Researcher: The target is a lipocalin-like domain-containing protein from Planctomycetia: MAIYVGIWKINEDDQYATYEFGPNEDRVGVVRVAKEDGSTEVITEVPDDEKRAYSPCARRKLLLHWRKQEFPDKTCFAS

The starting antibody Fv, numbered sequentially along its heavy (H:) and light (L:) chains, is: VH: QVQLQQSGAELVKPGASVKLSCKASGYTFTFRKMYWVKQRPGQGLEWIGEIAPEDGKTNFNEKFKSKATLTVDKSSSTAYMQLSSLTSEDSAVYYCTRGPSIPYWGQGTLVTVSA VL: DIQMTQSPASLSVSVGETVTITCRASENIGGFLAWYQQKQGKSPQLLVYAADYLFDGVPSRFSGSGSGTQYSLKINSLQSEDFGSYYCQHRYDSTITFGGGTKLEIK

The predicted pose of the binder on its target:
């Protein structure tokens, strides 16, 4: 099953990097990653995503970036 | 630092056209859509339309479909909006702003349509 | 189309007061609401995204709240630099809708 999730940084401070994520820029949820330990919190799911298809992908990708100590302006998950 | 630098004020006559520019820096221009917003003096904010720099695809507020044309130049990281058939109702400040959540705005370009 | 009804349209207050501005959506918008501040002669600046998350650099005296169709921006202990106009904004698909604005004036 092919899925694309765009991931765009909206905010960043000493404690968190916060991203919007979704199938395109017009349908986005919000997730943040804690800089301390790489934990992620889904703040808002992508609209009309009853199956929650997008947030696990965004969380996985952001954890991989955190392990490299990076917080890119834009990234994506594609499978 | 993300910056959106807009072109200078325009004084134009009714019936003419004007082309406004918005030069982006501090990020990869093709990563985010650019949005345009109108604000008449003493009035609120009104969305005009958007353009995706990667492929030039646009969407418009229906009210502005025949008024505004949006383009980009990827090589200069610049977005453009042309306003046609100007009337006094087009006298406003026009902003460019970057999505998706629209955290960054240009400084605005004042367009004054005067006979 | 979703319509955003913002209230009050204007408010006259003193430094140090606490103010609340509300925005009502014509249907459930699921927390996809932002708040902007516009000082006279300046471009709008993002204050709050996702209903209640502060954008970087925004003072903690600002807070957003709400869900469903009802949302609020609260400013505790108003400062002189907070006077200006405030707008709520919702975006879904390619459609962007702003509230009508709230002008915050010195009493």
């Amino acid at each position: 099953m092919a899925i694309y999730v765009g991931i765009w940084k909206i905010n960043e401070d000493d404690q968190y990097a916060t991203y919007e994520f979704g199938p395109n820029e017009d349908r986005v949820g919000v997730v943040r990653v804690a800089k301390e330990d790489g934990s992620t919190e889904v703040i808002t799911e992508v609209p009309d995503d009853e199956k929650r298809a997008y947030s696990p992908c965004a969380r996985r990708k952001l954890l991989l970036h955190w392990r490299k100590q990076e917080f890119p302006d834009k990234t994506c998950f594609a499978s | 630092q993300v910056q959106l630098q807009q072109s200078g004020a325009e004084l134009v006559k009714p019936g003419a056209s004007v082309k406004l520019s918005c030069k982006a820096s501090g990020y990869t221009f093709t990563f985010r859509k650019m949005y345009w917003v109108k604000q008449r003096p003493g009035q609120g904010l009104e969305w005009i339309g958007e353009i995706a720099p990667e492929d030039g695809k646009t969407n418009f507020n229906e009210k502005f479909k025949s008024k505004a044309t949006l383009t980009v130049d990827k090589s200069s990281s610049t977005a453009y909006m042309q306003l046609s058939s100007l009337t006094s109702e087009d006298s406003a400040v026009y902003y460019c702003t970057r999505g998706p959540s629209i955290p960054y705005w240009g400084q605005g370009t004042l367009v004054t349509v005067s006979a | 189309d979703i319509q955003m009804t913002q209230s009050p349209a204007s408010l006259s207050v003193s430094v140090g007061e606490t103010v609340t501005i509300t925005c009502r959506a014509s249907e459930n918008i699921g927390g996809f609401l932002a708040w902007y501040q516009q000082k006279q002669g300046k471009s709008p600046q993002l204050l709050v995204y996702a209903a209640d998350y502060l954008f970087d650099g925004v003072p903690s005296r600002f807070s957003g709240s709400g869900s469903g169709t009802q949302y609020s921006l609260k400013i505790n202990s108003l400062q002189s630099e907070d006077f200006g106009s405030y707008y709520c904004q919702h975006r879904y698909d390619s459609t962007i809708t702003f509230g009508g604005g709230t002008k915050l004036e010195i009493k």

Modeller: Every structure and outcome here is a computed prediction, with no laboratory measurement behind it.

Researcher: How would you characterise the impact of H:P100S on the bound state?

Modeller: It is predicted to be strongly destabilised. In CDR-H3, the proline rests against the target's W8, E20 and E25, whereas serine lies against I10 instead. H:F31 and H:R32 also lose hydrogen bonds to the target. Despite some new contacts, the ring seems necessary to seat these loops.

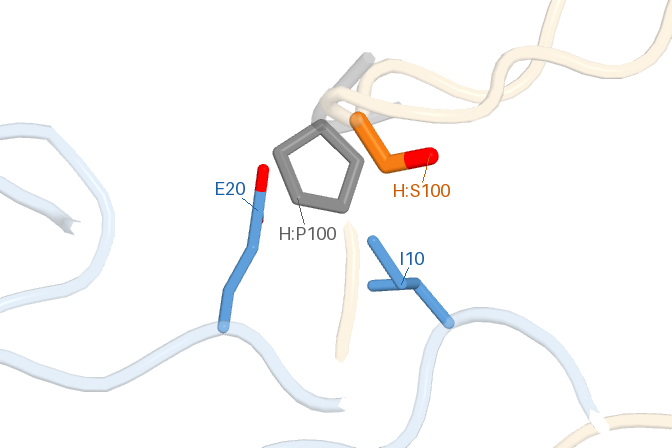
H:P100S near target I10 and E20, with the old binder overlaid on the new pose, the old side chain gray, the new one orange and target residues blue. Here and below, any dashes link polar atoms that lie close in one sampled model; a bond that most other predictions lack is treated as absent in the text.

Researcher: Would L:G30D help or hurt the interaction?

Modeller: Hurt, badly, according to the prediction. This CDR-L1 glycine only grazes target T44, and with aspartate the antibody has no reliable placement. The loop may need glycine's flexibility, or the acidic target surface may repel the charge.

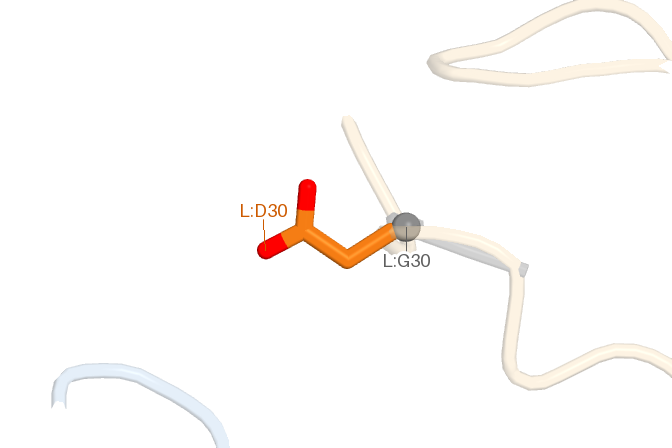
L:G30D, with no target residue close enough to be drawn.

Researcher: What does H:S101F+L:Y53F do to affinity?

Modeller: It lowers predicted affinity sharply. H:S101 in CDR-H3 touches target I10 and hydrogen-bonds to E20, while L:Y53 in CDR-L2 leans on I43. Both replacements remove a hydroxyl, and the first adds considerable bulk. No dependable binding pose emerges, so I cannot apportion the blame.

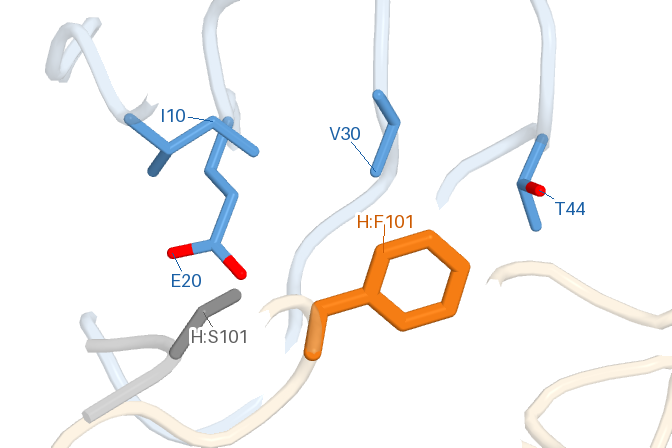
H:S101F with target I10, E20, V30 and T44.

Researcher: Can the L:Y53E+L:L54N variant out-bind the working design?

Modeller: No, it is expected to fall far short. The original pair covers target I43 and makes a backbone hydrogen bond to N11. The variant's placement is uncertain, but swapping two largely nonpolar side chains for polar ones could weaken packing and disturb CDR-L2.

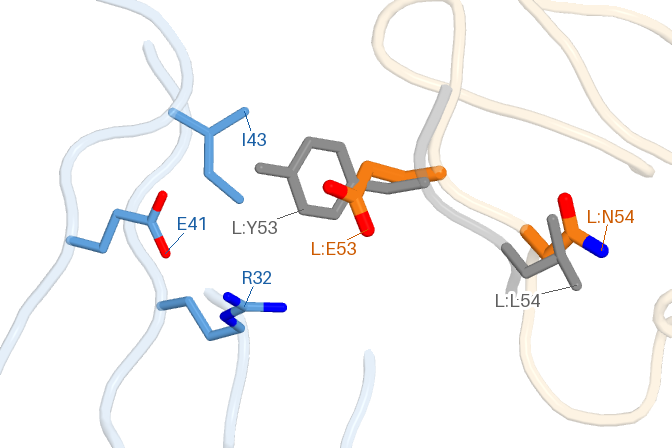
L:Y53E+L:L54N with target R32, E41 and I43.

Researcher: How does H:K33Y+L:F32H affect the bound state?

Modeller: It is stabilised in the prediction, and this becomes the working design. In CDR-H1, tyrosine keeps the lysine's packing and backbone hydrogen bond with target E25, but gives up its salt bridge to D26. In CDR-L1, histidine still lies against T44 and P47 and adds hydrogen bonds to the backbone of V28 and E45.

Elsewhere, H:Y35 gains a bond to E25, while L:Y92 and L:D93 lose theirs to D48 and D26. A ring that both packs and hydrogen-bonds plausibly suits exposed backbone, though either replacement could be responsible.

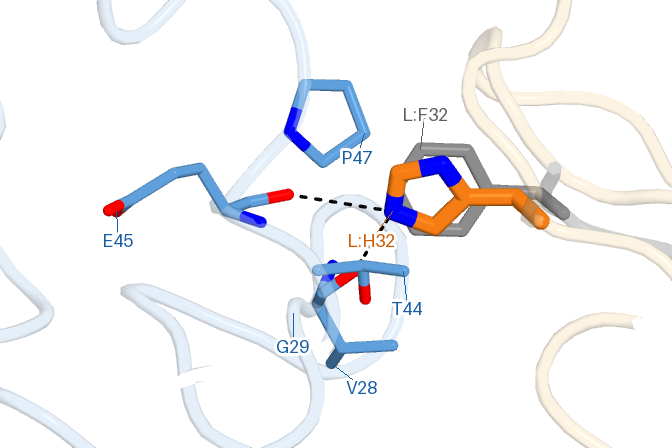
L:F32H with target V28, G29, T44, E45 and P47.

Researcher: Would H:E50T+L:A50N help or hurt?

Modeller: It is predicted to hurt a great deal. Threonine removes a CDR-H2 negative charge near target D26 but makes no lasting contact. Asparagine replaces an alanine that brushes V30 and I43, and it presses on V30 and hydrogen-bonds to T44. Meanwhile H:Y35 switches from E25 to D26, and H:S101 loses I10. Those shifts may outweigh the local gains.

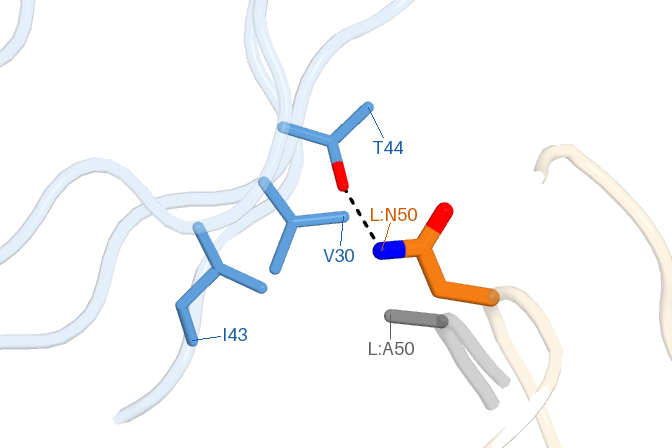
L:A50N with target V30, I43 and T44.

Researcher: What does L:D93G do to affinity?

Modeller: It raises predicted affinity, so the working design takes it on. Both residues at this CDR-L3 position only skim target D26, and H:Y35 loses its bond to E25, so the contacts don't explain the gain. Removing an acid near D26, or freeing the backbone, might.

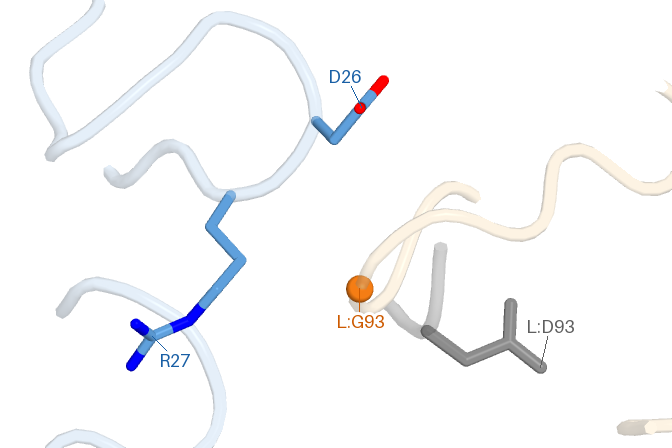
L:D93G with target D26 and R27.

Researcher: Can H:F31D+L:G31K out-bind the working design?

Modeller: Yes, by prediction, and both replacements are carried forward. Aspartate retains the phenylalanine's backbone hydrogen bond to target W8 and its contact with K74. Lysine, like the glycine before it, hardly reaches T44, and H:Y35 regains E25. An acid beside K74 may be favourable, but no salt bridge appears and neither replacement is seen alone.

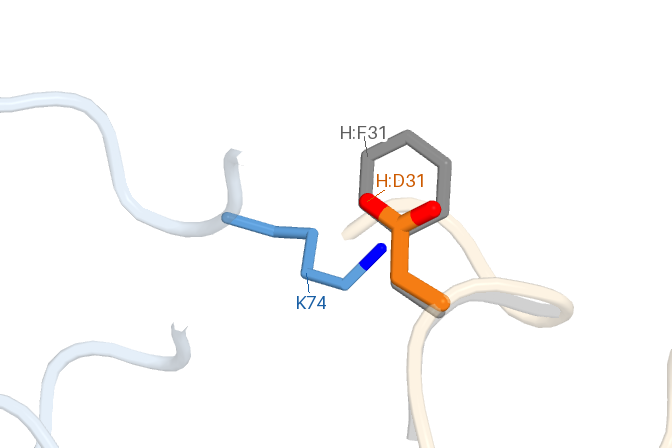
H:F31D with target K74.

Researcher: What is the impact of H:N59I+L:Y53S on the bound state?

Modeller: It is modelled as less stable. H:59 in CDR-H2 remains marginal to target D26, while serine loses most of the tyrosine's contact with I43. Uncovering that hydrophobic side chain is the likelier cost.

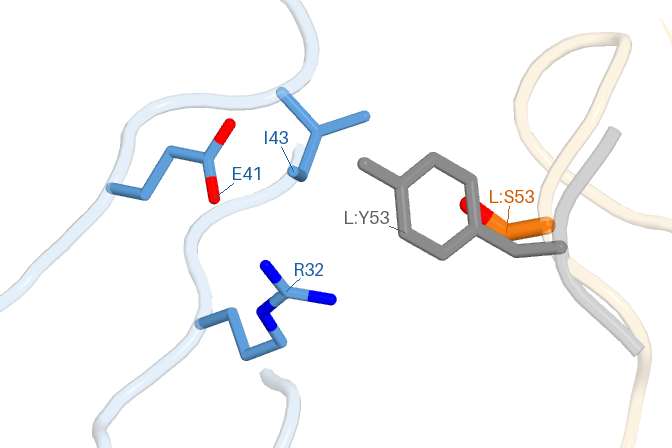
L:Y53S with target R32, E41 and I43.

Researcher: Does H:S101Y+L:R91K help or hurt?

Modeller: It hurts the predicted interaction. Tyrosine sits against target I10 and E20 without serine's hydrogen bonds. In CDR-L3, lysine keeps arginine's salt bridge to D26 but loses its bond to the E25 backbone. H:R32 also releases D73, and H:P100 leaves W8. Extra packing by CDR-L3 apparently cannot compensate.

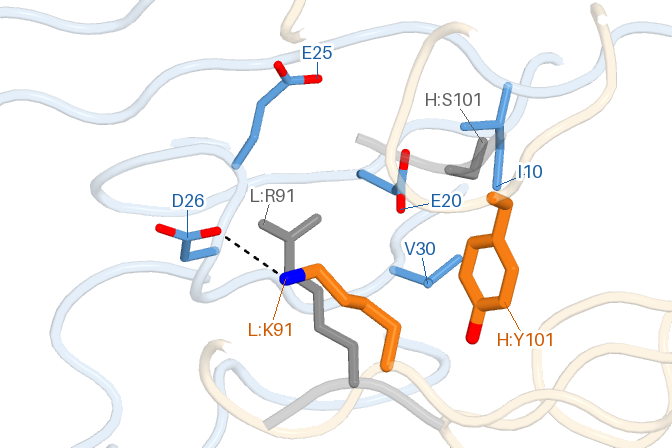
H:S101Y+L:R91K with target I10, E20, E25, D26 and V30.

Researcher: What does H:S101K do to affinity?

Modeller: Predicted affinity drops steeply. Lysine lies against target E20 without forming a salt bridge, and serine's hydrogen bonds and I10 contact disappear. Together with the phenylalanine and tyrosine variants, this suggests the site needs a small hydrogen-bonding residue, even over a complementary charge.

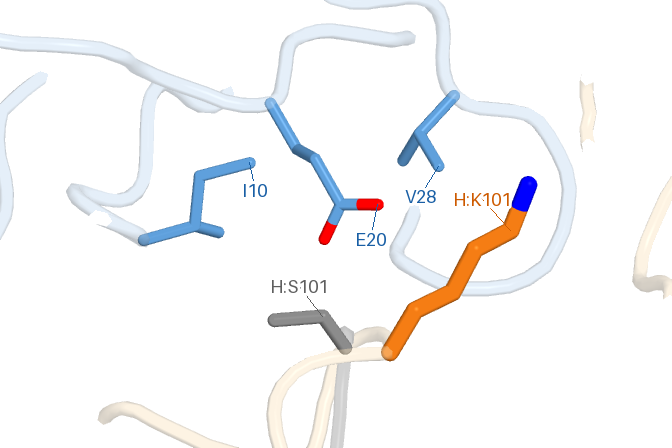
H:S101K with target I10, E20 and V28.

Researcher: Can L:K31Q out-bind the working design?

Modeller: No, they roughly tie in the prediction, and lysine stays. Either side chain makes only glancing contact with target T44, so positive charge seems unnecessary here.

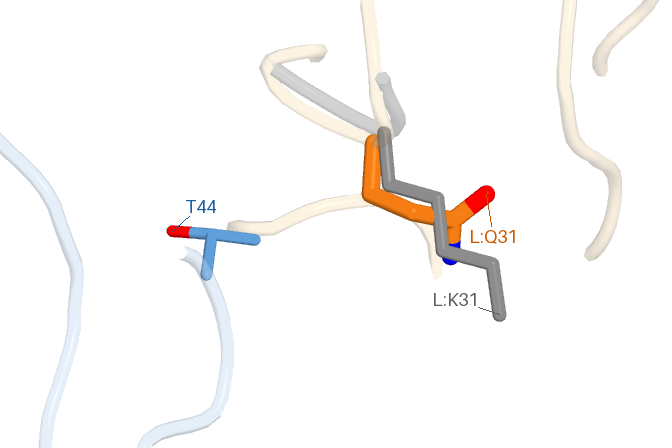
L:K31Q with target T44.

Researcher: How would you characterise the bound state with L:A50D+L:G93L?

Modeller: Greatly destabilised, as computed, with no trustworthy pose. Alanine sits at the edge of target V30, I43 and T44, a largely nonpolar patch where a charge could be costly. Leucine adds bulk where glycine skims D26. Either could be the problem.

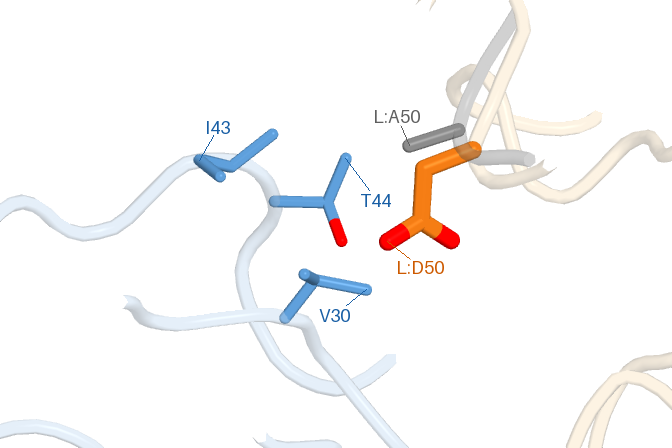
L:A50D with target V30, I43 and T44, the variant overlaid on the earlier design's pose.

Researcher: Would H:P100V help or hurt?

Modeller: Hurt, and heavily, in the prediction. Valine keeps proline's contacts with target E25 and V28 but loses W8 and E20. H:R32 abandons K9 and D73 for E20 and E25, and H:D31 gains a salt bridge to K74. Since serine also disrupts H:R32, proline's shape and rigidity probably matter more than hydrophobicity alone.

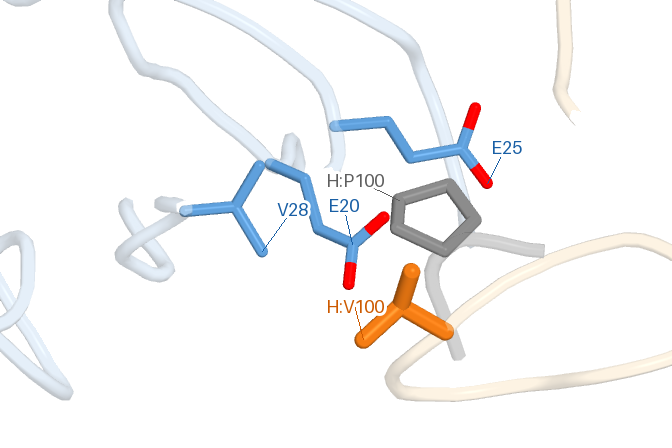
H:P100V with target E20, E25 and V28, the old binder overlaid on the new pose.

Researcher: What does H:R98K+L:Y53D do to affinity?

Modeller: It cuts predicted affinity substantially. H:R98 has a faint contact with target D73, which lysine does not maintain. Aspartate trades the tyrosine's packing on I43 for a salt bridge to the target's R32, and L:H32 comes off T44. New charge pairs seem a poor substitute for that packing, though the heavy-chain replacement may contribute.

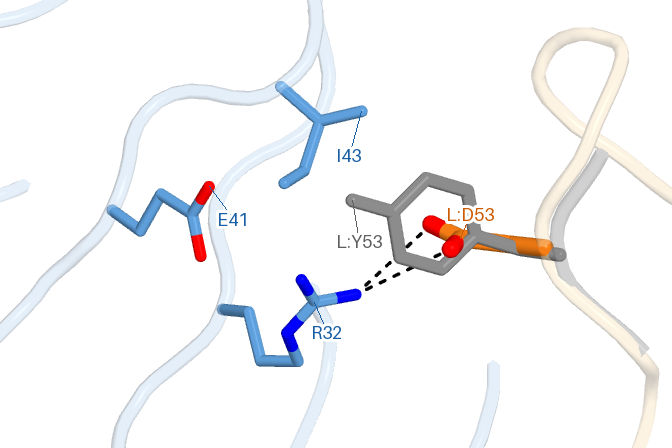
L:Y53D with target R32, E41 and I43.

Researcher: Can L:S94K out-bind the working design?

Modeller: No, predicted binding is about level, so serine stays. Lysine makes fuller contact with target D26 but forms no salt bridge, and proximity alone seems to buy little.

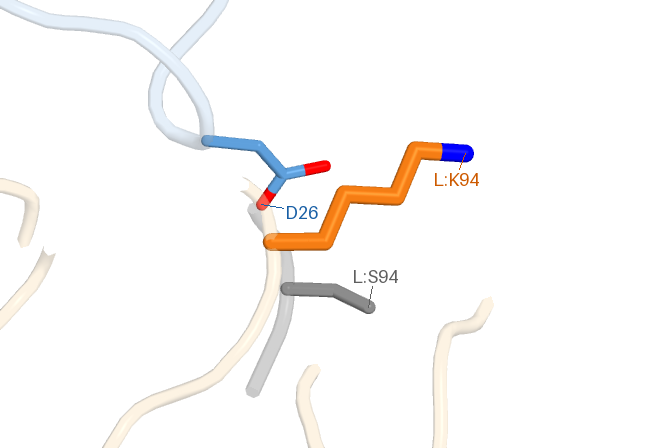
L:S94K with target D26.

Researcher: Which design comes out best overall?

Modeller: The one carrying H:F31D+H:K33Y+L:G31K+L:F32H+L:D93G. It has a confidently modelled interface and is predicted to bind far better than the start: VH: QVQLQQSGAELVKPGASVKLSCKASGYTFTDRYMYWVKQRPGQGLEWIGEIAPEDGKTNFNEKFKSKATLTVDKSSSTAYMQLSSLTSEDSAVYYCTRGPSIPYWGQGTLVTVSA VL: DIQMTQSPASLSVSVGETVTITCRASENIGKHLAWYQQKQGKSPQLLVYAADYLFDGVPSRFSGSGSGTQYSLKINSLQSEDFGSYYCQHRYGSTITFGGGTKLEIK

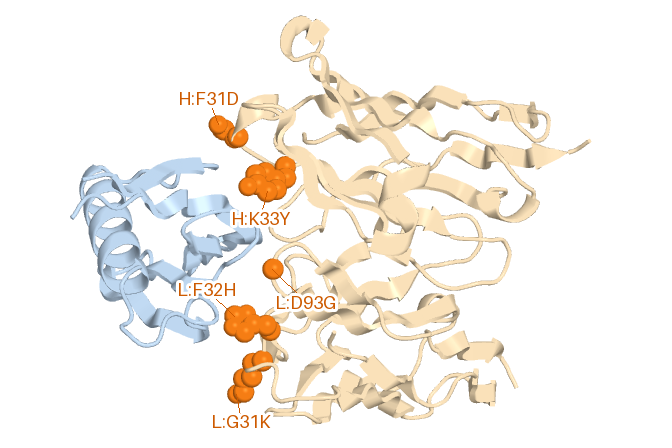
The whole final complex, with the target pale blue, the binder pale orange and side chains that differ from the start as orange spheres.

Researcher: What does this target want from a binder?

Modeller: The predictions favour keeping proline at H:100, against target W8, E20, E25 and V28, and a small hydrogen-bonding serine at H:101, against I10 and E20. Around them, H:R32 holds K9 and D73, H:Y33 and H:Y35 engage E25, and L:R91 links E25 and D26. L:Y49 and the backbone of L:L54 and L:D56 hydrogen-bond to N11.

Glycine is favoured over aspartate at L:93. With less certainty, because they change only in pairs, the predictions also favour histidine at L:32 beside T44, E45 and P47, aspartate at H:31 near K74, alanine at L:50, and tyrosine at L:53 over I43. L:31 and L:94 tolerate some variation.

Avoid bulk at H:101, an acid at L:30, and giving up established packing or hydrogen bonds for the promise of a salt bridge.